Client: The target is the SseB protein N-terminal domain-containing protein from Thomasclavelia.

Target sequence: MIYNYQNNNDLDSLRDILEYLKSNPVYIITKIKISKKRLLTLSKDEIKFLLENPVSIDNKLYFSIFSKKVSKYCLELKLIDYLKLMKKLNVNAIVIDHNLESRLFLSKDTIEYLKYIIAFK

Starting binder sequence: PSEDARRALERLKRAVERLQRGEPPEDDDDQFRMWLALVRLIREFKDDPELHREAIRAWDAFLRAA

Folding the sequences together gives this model.
Amino acid sequence: MIYNYQNNNDLDSLRDILEYLKSNPVYIITKIKISKKRLLTLSKDEIKFLLENPVSIDNKLYFSIFSKKVSKYCLELKLIDYLKLMKKLNVNAIVIDHNLESRLFLSKDTIEYLKYIIAFK
Amino acid sequence: PSEDARRALERLKRAVERLQRGEPPEDDDDQFRMWLALVRLIREFKDDPELHREAIRAWDAFLRAA
């Protein structure tokens, strides 16, 4: 029941995704050069403006991250960092590499499972 | 508006020109400090239409150059 995963449909795929997110950097786009320390202190409105996040896809909001550097300014984040930003933005879903055919959507249920495993609460 | 605010705008305009020429930022937060300073000047100059317009133009130029 807890593992009713809509994007990959099995536990092994979910575990692979979680291991990837835990073991590898992800990137977010910023309009200007900014340190990670400063980024994590920004207000909700500053985040929306400077990061152009969240994005709307088919009338649903996603936190947009990338597996590779994709623009002039990208910040490398770890899982705990972007989960904090998502909480501040009140966004519960992730899109990875939305500009590519290999894009991956992680639903709210998947993210809640991730939080449970790593105990971010 | 205060003399310090007018001097700050002129310093920021020169900093934007350096950015437009491709000069690297001094540190990882140089552009964030520029952005924040420009936003504050736009607010401070709200009752001076000429300086307000200048601050907005500098802010727009900064975002295009960054």
């Amino acid at each position: 029941m807890i593992y009713n995963y809509q994007n990959n449909n099995d536990l092994d795929s979910l575990r692979d995704i979680l291991e990837y997110l835990k073991s590898n950097p992800v990137y977010i786009i910023t309009k200007i050069k900014i340190s990670k320390k400063r980024l994590l202190t920004l207000s909700k409105d500053e985040i929306k403006f400077l990061l152009e996040n969240p994005v709307s896809i088919d009338n649903k909001l996603y936190f947009s991250i990338f597996s590779k550097k994709v623009s002039k300014y990208c910040l490398e984040l770890k899982l705990i960092d972007y989960l904090k930003l998502m909480k501040k933005l009140n966004v519960n879903a992730i899109v990875i590499d939305h500009n590519l055919e290999s894009r991956l959507f992680l639903s709210k249920d998947t993210i809640e499972y991730l939080k449970y495993i790593i105990a971010f609460k | 508006p205060s003399e310090d605010a007018r001097r700050a705008l002129e310093r920021l305009k020169r900093a934007v020109e350096r950015l437009q020429r491709g000069e690297p930022p001094e540190d990882d937060d140089d552009q964030f400090r520029m952005w924040l300073a420009l936003v504050r000047l736009i607010r401070e100059f709200k009752d001076d239409p000429e300086l307000h317009r200048e601050a907005i133009r500098a802010w727009d130029a900064f975002l295009r150059a960054a």

Consultant: All structures and binding effects here come from computational predictions of the complex, not from measurements.

Client: What happens with W59->Y + A66->V in the binder?

Consultant: Predicted binding is greatly improved, and this candidate becomes the reference. In helix 3, Y59 rests against target F49 as the tryptophan did, and adds a hydrogen bond to its backbone. The terminal A66 had packed against target I32 and hydrogen-bonded through the backbone to K72, whereas V66 only grazes that area. Elsewhere, binder D29 trades hydrogen bonds with target S35 for a salt bridge to R38, and binder W35 and L36 reach target L42 and E46, respectively. The new tyrosine bond may help, but neither mutation is tested alone.

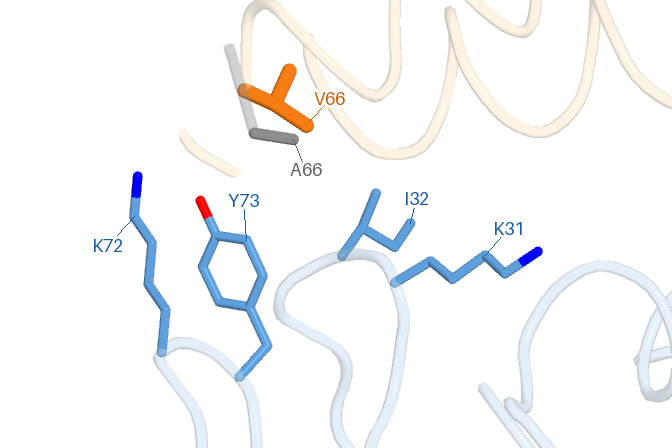
A66->V near target K31, I32, K72 and Y73, with the old side chain gray, the new one orange and target residues blue. Each close-up shows one of several predicted models, with close polar atoms joined by dashes; the text counts only contacts that most of the models share.

Client: How about V39->F + R43->H?

Consultant: The pair is predicted to strongly destabilize the complex. Both sit in helix 2. F39 touches target E46 and F49 just as valine did, while H43 loses arginine's salt bridge to E46. Binder W35 also loses contact with target L42 and F49, so the bulky phenylalanine may be disturbing nearby packing.

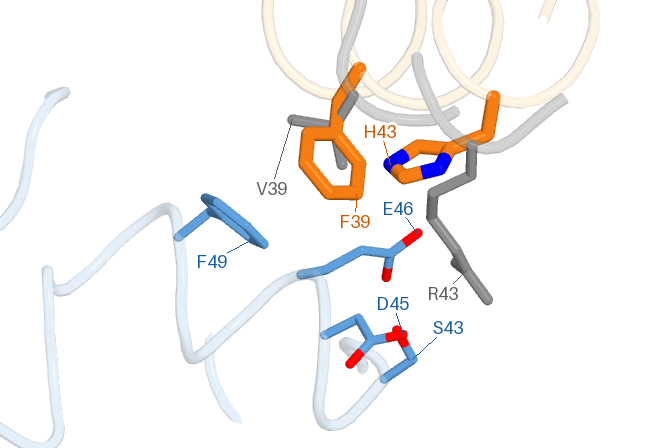
V39->F + R43->H beside target S43, D45, E46 and F49.

Client: And Q31->L + Y59->M?

Consultant: Predicted affinity decreases sharply, and no reliable binding arrangement emerges. Binder Q31, in helix 2, has no consistent target contact in the reference. Y59 is therefore the likelier loss, since methionine has neither the ring that lies against target F49 nor the hydroxyl for hydrogen bonding.

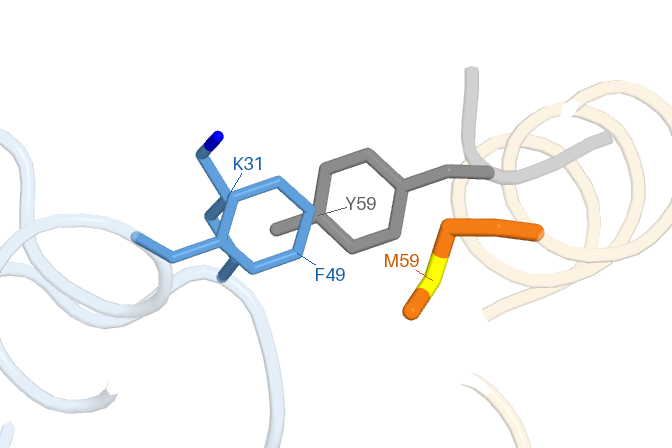
Y59->M with target K31 and F49.

Client: What does L36->S + R40->Y do?

Consultant: It is predicted to be harmful. Both helix 2 residues engage target E46 in the reference, L36 by packing and R40 through a salt bridge. The small serine hardly reaches E46, and the uncharged tyrosine finds no lasting partner. Binder Q31 gains a hydrogen bond to the backbone of target K33, apparently too little to compensate.

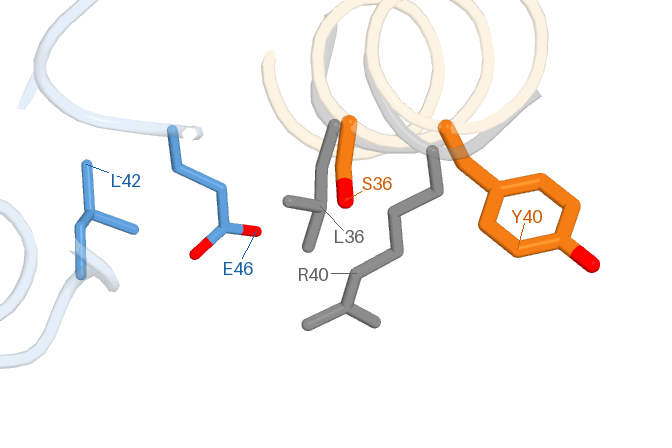
L36->S + R40->Y near target L42 and E46.

Client: What about F32->D + V66->Y?

Consultant: These mutations are predicted to be very damaging, leaving the binder's placement uncertain. Binder F32, in helix 2, nestles against target I34, R38 and L42. Aspartate could in principle pair with the arginine, but it brings a charge to a largely greasy patch and removes the ring. That seems more important than replacing the loosely contacting V66, though the effects cannot be separated.

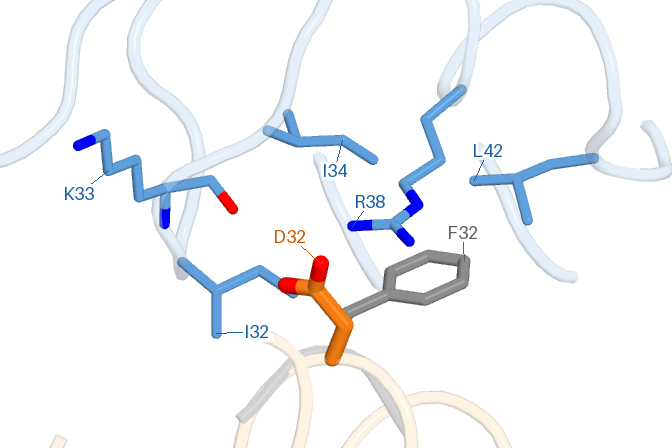
F32->D, overlaid on the reference pose, with target I32, K33, I34, R38 and L42.

Client: How does D28->N + R43->H fare?

Consultant: Predicted binding is reduced. Binder D28, in helix 2, packs against target K33 and forms a salt bridge with it, but the neutral asparagine keeps neither contact. H43 gives up the salt bridge to target E46, this time settling against D45 and F49. Either lost charge pair could contribute.

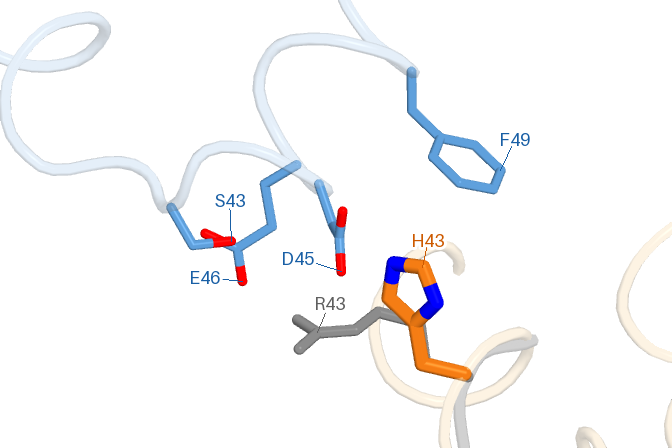
R43->H near target S43, D45, E46 and F49.

Client: What is the prediction for F32->I + P49->G?

Consultant: A large drop in predicted affinity, with no dependable model of the complex. Isoleucine is hydrophobic, but shorter and branched, so it may not cover target I34, R38 and L42 as the flat ring does. Binder P49 has no regular target contact, although glycine there could loosen helix 3.

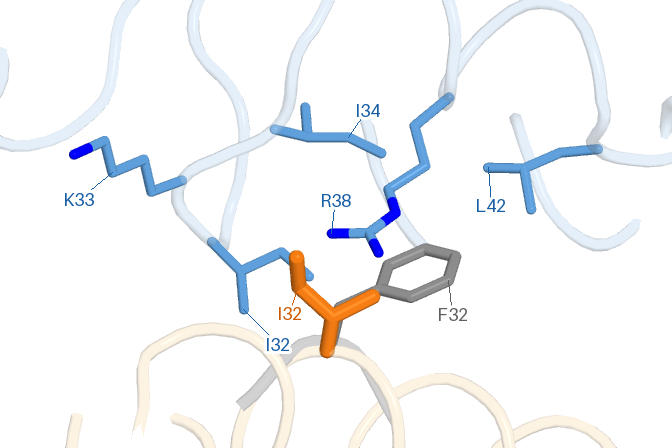
F32->I, superimposed on the reference pose, with target I32, K33, I34, R38 and L42.

Client: And V39->I + L63->H?

Consultant: This candidate is predicted to be very harmful, and its docking is uncertain. In the reference, binder V39 lies against target E46 and F49, and binder L63, in helix 3, against target K31. Isoleucine may crowd the first site, while histidine may be a poor match for lysine's hydrocarbon stem. There are no trustworthy new contacts to decide between these ideas.

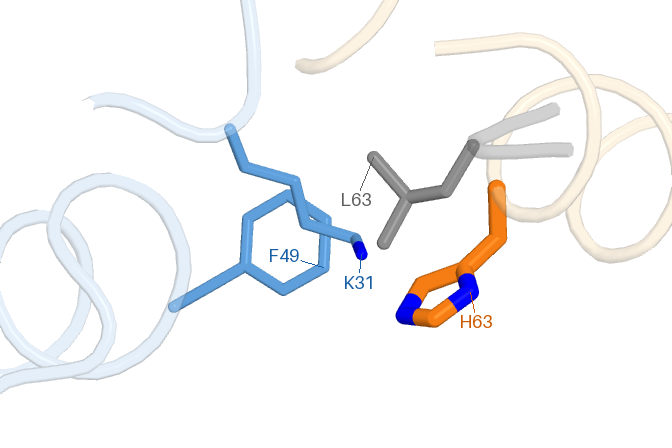
L63->H alongside target K31 and F49.

Client: What comes of Q31->N + L63->F?

Consultant: Predicted binding is greatly reduced, again without a credible arrangement. Shortening binder Q31 removes no persistent contact, which directs suspicion toward position 63. Both histidine and phenylalanine put a rigid ring where leucine meets target K31, so shape may matter there, but each comes with a second mutation.

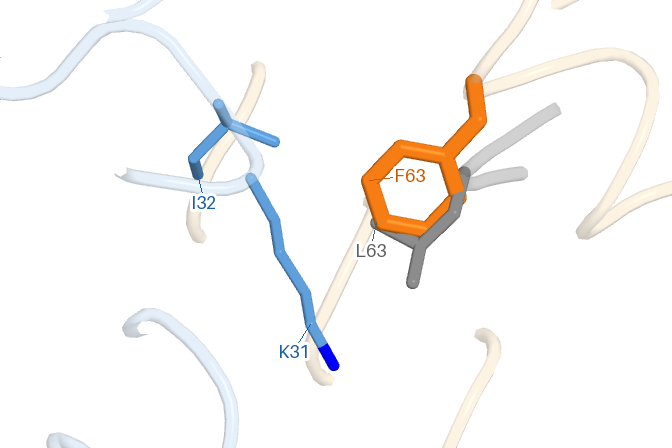
L63->F next to target K31 and I32.

Client: How about F32->P + L36->R?

Consultant: The combination is predicted to destabilize the complex severely, and the binder has no well-defined position. Proline removes the ring that covers target I34, R38 and L42, and probably distorts helix 2. Arginine in place of binder L36 could conceivably pair with target E46, but any benefit is impossible to see here.

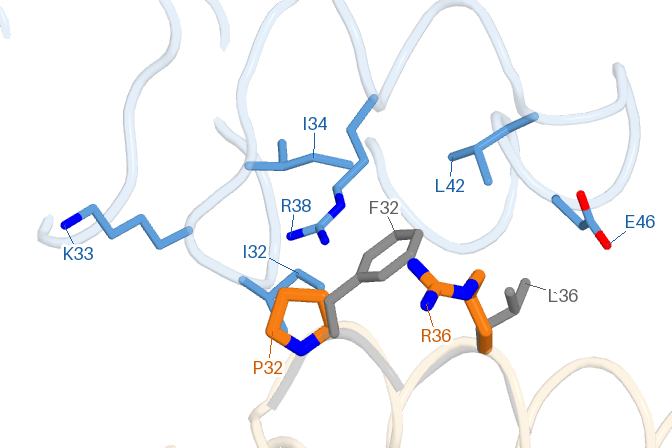
F32->P + L36->R, laid over the reference pose, with target I32, K33, I34, R38, L42 and E46.

Client: What happens with Q31->V + R33->Q?

Consultant: Predicted affinity increases, so both mutations pass into the new reference. Binder V31 packs against target I32, giving that hydrophobic side chain a partner where glutamine held no stable contact. Binder position 33, also in helix 2, stays out of the interface with either residue. The valine contact is a plausible cause, although the earlier leucine at 31, paired with Y59->M, showed no such benefit.

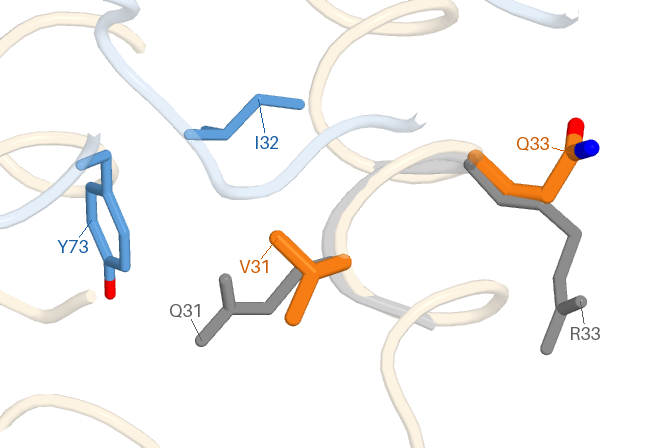
Q31->V + R33->Q with target I32 and Y73.

Client: And R43->L + I56->M?

Consultant: This pair is predicted to be advantageous and is carried forward as the reference. Binder R43 had been forming salt bridges with target D45 and E46 while touching F49. Leucine gives up those bridges but packs against D45 and F49, and binder R40 now packs against E46 as well as pairing with its charge. In helix 3, M56 brushes target F49, which isoleucine did not consistently reach. Nonpolar cover around F49 may outweigh the lost salt bridges, though the credit could belong to either mutation.

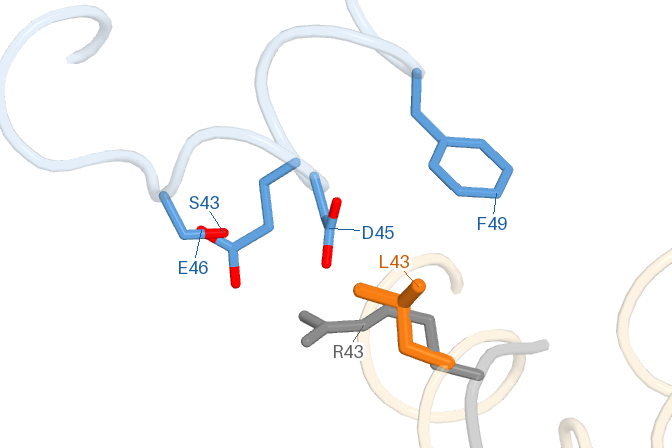
R43->L beside target S43, D45, E46 and F49.

Client: What does E23->I + W35->F do?

Consultant: It is predicted to be tolerated, with no clear gain, so the reference stays. Binder position 23 is in a loop and makes no lasting target contact either way. In helix 2, binder W35 spans target I32, L42, E46, F49 and L50. Phenylalanine retains I32, F49 and L50, suggesting that a smaller aromatic ring can do the essential work.

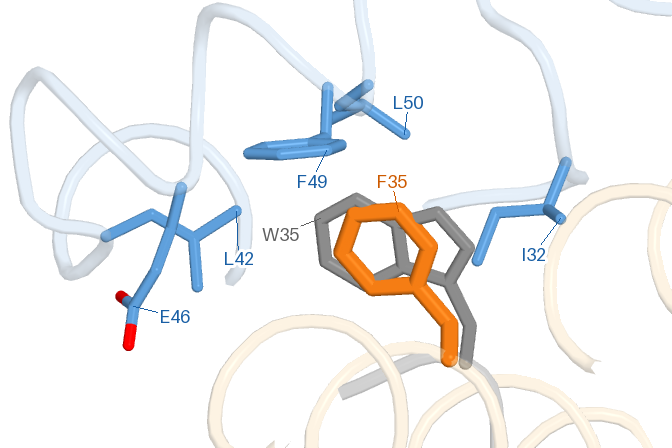
W35->F among target I32, L42, E46, F49 and L50.

Client: How does P25->A + P49->G fare?

Consultant: Predicted binding is essentially unchanged, and the mutations are not kept. Neither the binder's loop position 25 nor its position 49 engages the target, before or after. Since P49->G appears harmless here, F32->I is the likelier cause of the earlier decline when those two were combined.

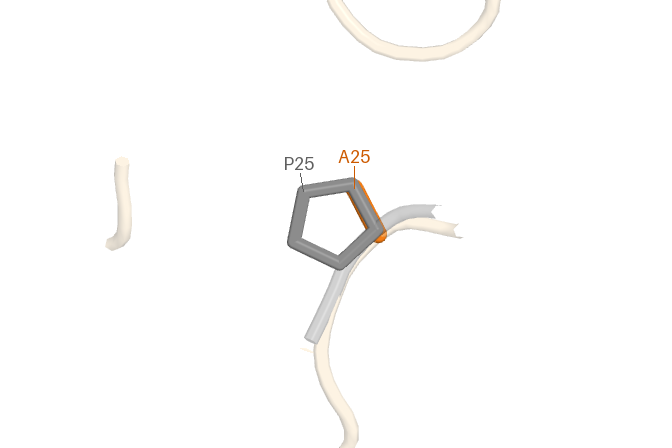
P25->A, with no target residue close enough to be drawn.

Client: What about E17->A + E26->K?

Consultant: These are predicted to be harmless but no real help, leaving the reference as it is. Binder position 17 in helix 1 and position 26 in a loop make no sustained contact with the target in either form. That probably explains why removing one charge and reversing another matters so little.

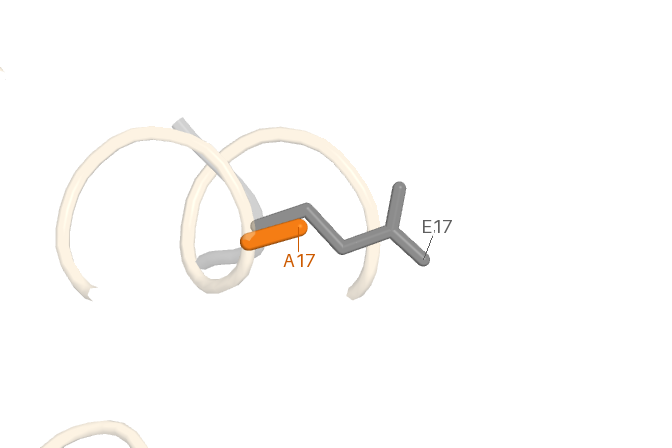
E17->A, with no target residue near enough to show.

Client: And V39->I + L43->F?

Consultant: Predicted affinity decreases. Binder I39 keeps valine's contacts with target E46 and F49, and F43 adds E46 to leucine's contacts with D45 and F49. However, binder L36 and R40 both stop packing against E46. The larger side chains may be displacing their neighbors, so an extra contact at one position need not improve the whole interface.

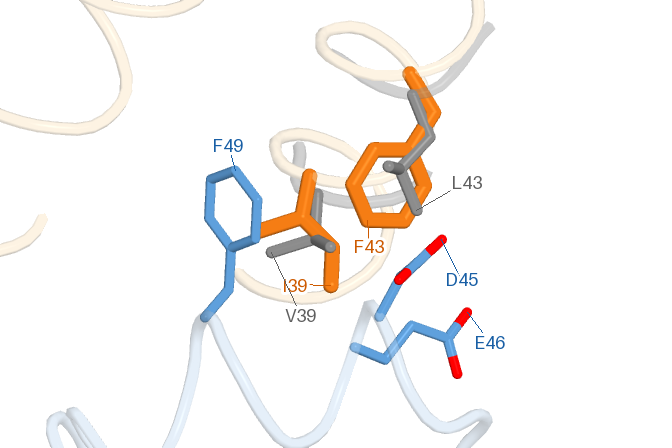
V39->I + L43->F against target D45, E46 and F49.

Client: What is the prediction for D28->N + R40->V?

Consultant: The pair is predicted to be highly damaging, and no convincing complex forms. It removes the charges behind the salt bridges from binder D28 to target K33 and from binder R40 to target E46. Each position also featured in an earlier unfavorable pair, which supports a role for these bridges without isolating either.

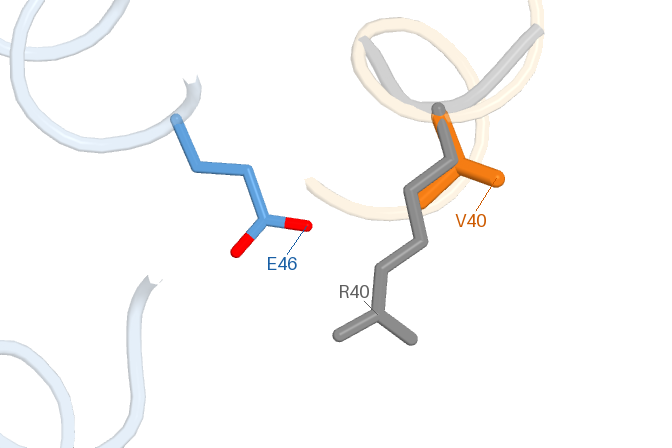
R40->V, placed on the reference pose, with target E46.

Client: How about F32->H + Y59->R?

Consultant: Predicted binding is much reduced, with the binder's location unresolved. Histidine offers a smaller, more polar ring to target I34, R38 and L42, while arginine replaces the tyrosine that packs against target F49 and bonds to its backbone. Weakening both aromatic contacts together is a likely explanation.

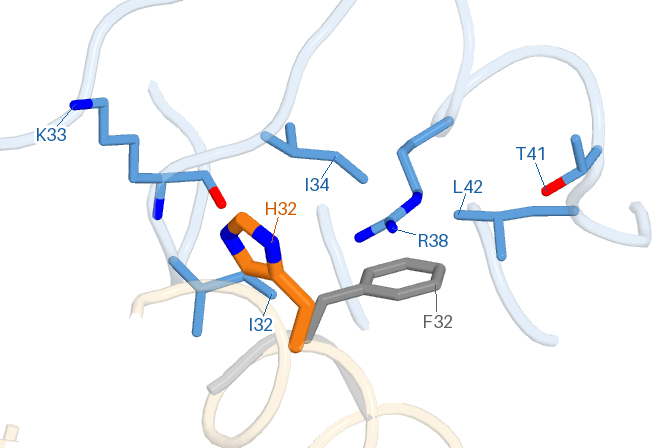
F32->H, overlaid on the reference pose, with target I32, K33, I34, R38, T41 and L42.

Client: Which design is best overall?

Consultant: The one carrying Q31->V + R33->Q + R43->L + I56->M + W59->Y + A66->V. Its predicted binding is greatly improved over the start, and its interface is modelled with confidence.

Final binder sequence: PSEDARRALERLKRAVERLQRGEPPEDDDDVFQMWLALVRLILEFKDDPELHREAMRAYDAFLRAV

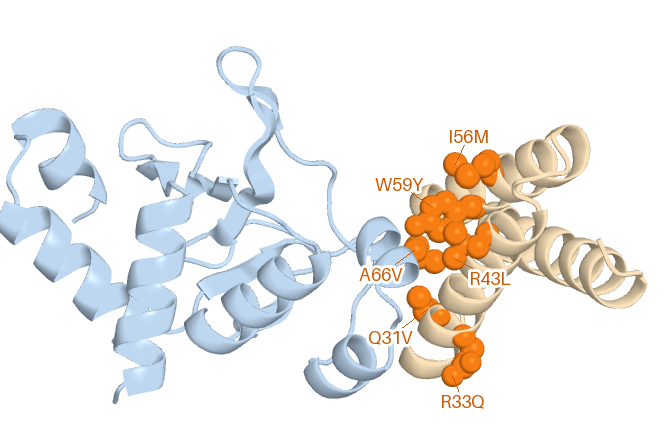
The whole final complex, with the target pale blue, the binder pale orange and side chains that differ from the start as orange spheres.

Client: What does this target want from a binder?

Consultant: The predictions favor a hydrophobic face on helix 2, supported by helix 3, though paired mutations leave individual contributions uncertain. They favor phenylalanine at binder position 32 against target I34, R38 and L42, and tryptophan or phenylalanine at 35 against target I32, F49 and L50. Binder V31 adds to the packing on target I32. Around target F49, the preferred binder residues are the aliphatic V39, I42 and L43, plus Y59 with its hydrogen bond to the target backbone. Binder L36 and L63 rest on target E46 and K31, respectively, and the backbone of binder V66 bonds to target K72 and Y73.

Complementary charges complete the modelled interface: binder D28 with target K33, binder D29 with target R38, and binder R40 with target E46. Binder position 43 does not appear to need a charge.

The predictions argue against replacing binder F32, neutralizing D28 or R40, shrinking L36, enlarging V39, putting rings at 43 or 63, and exchanging Y59 for a nonaromatic residue. Binder positions 17, 23, 25, 26 and 49 appear to allow variation, with no predicted gain from the changes tried.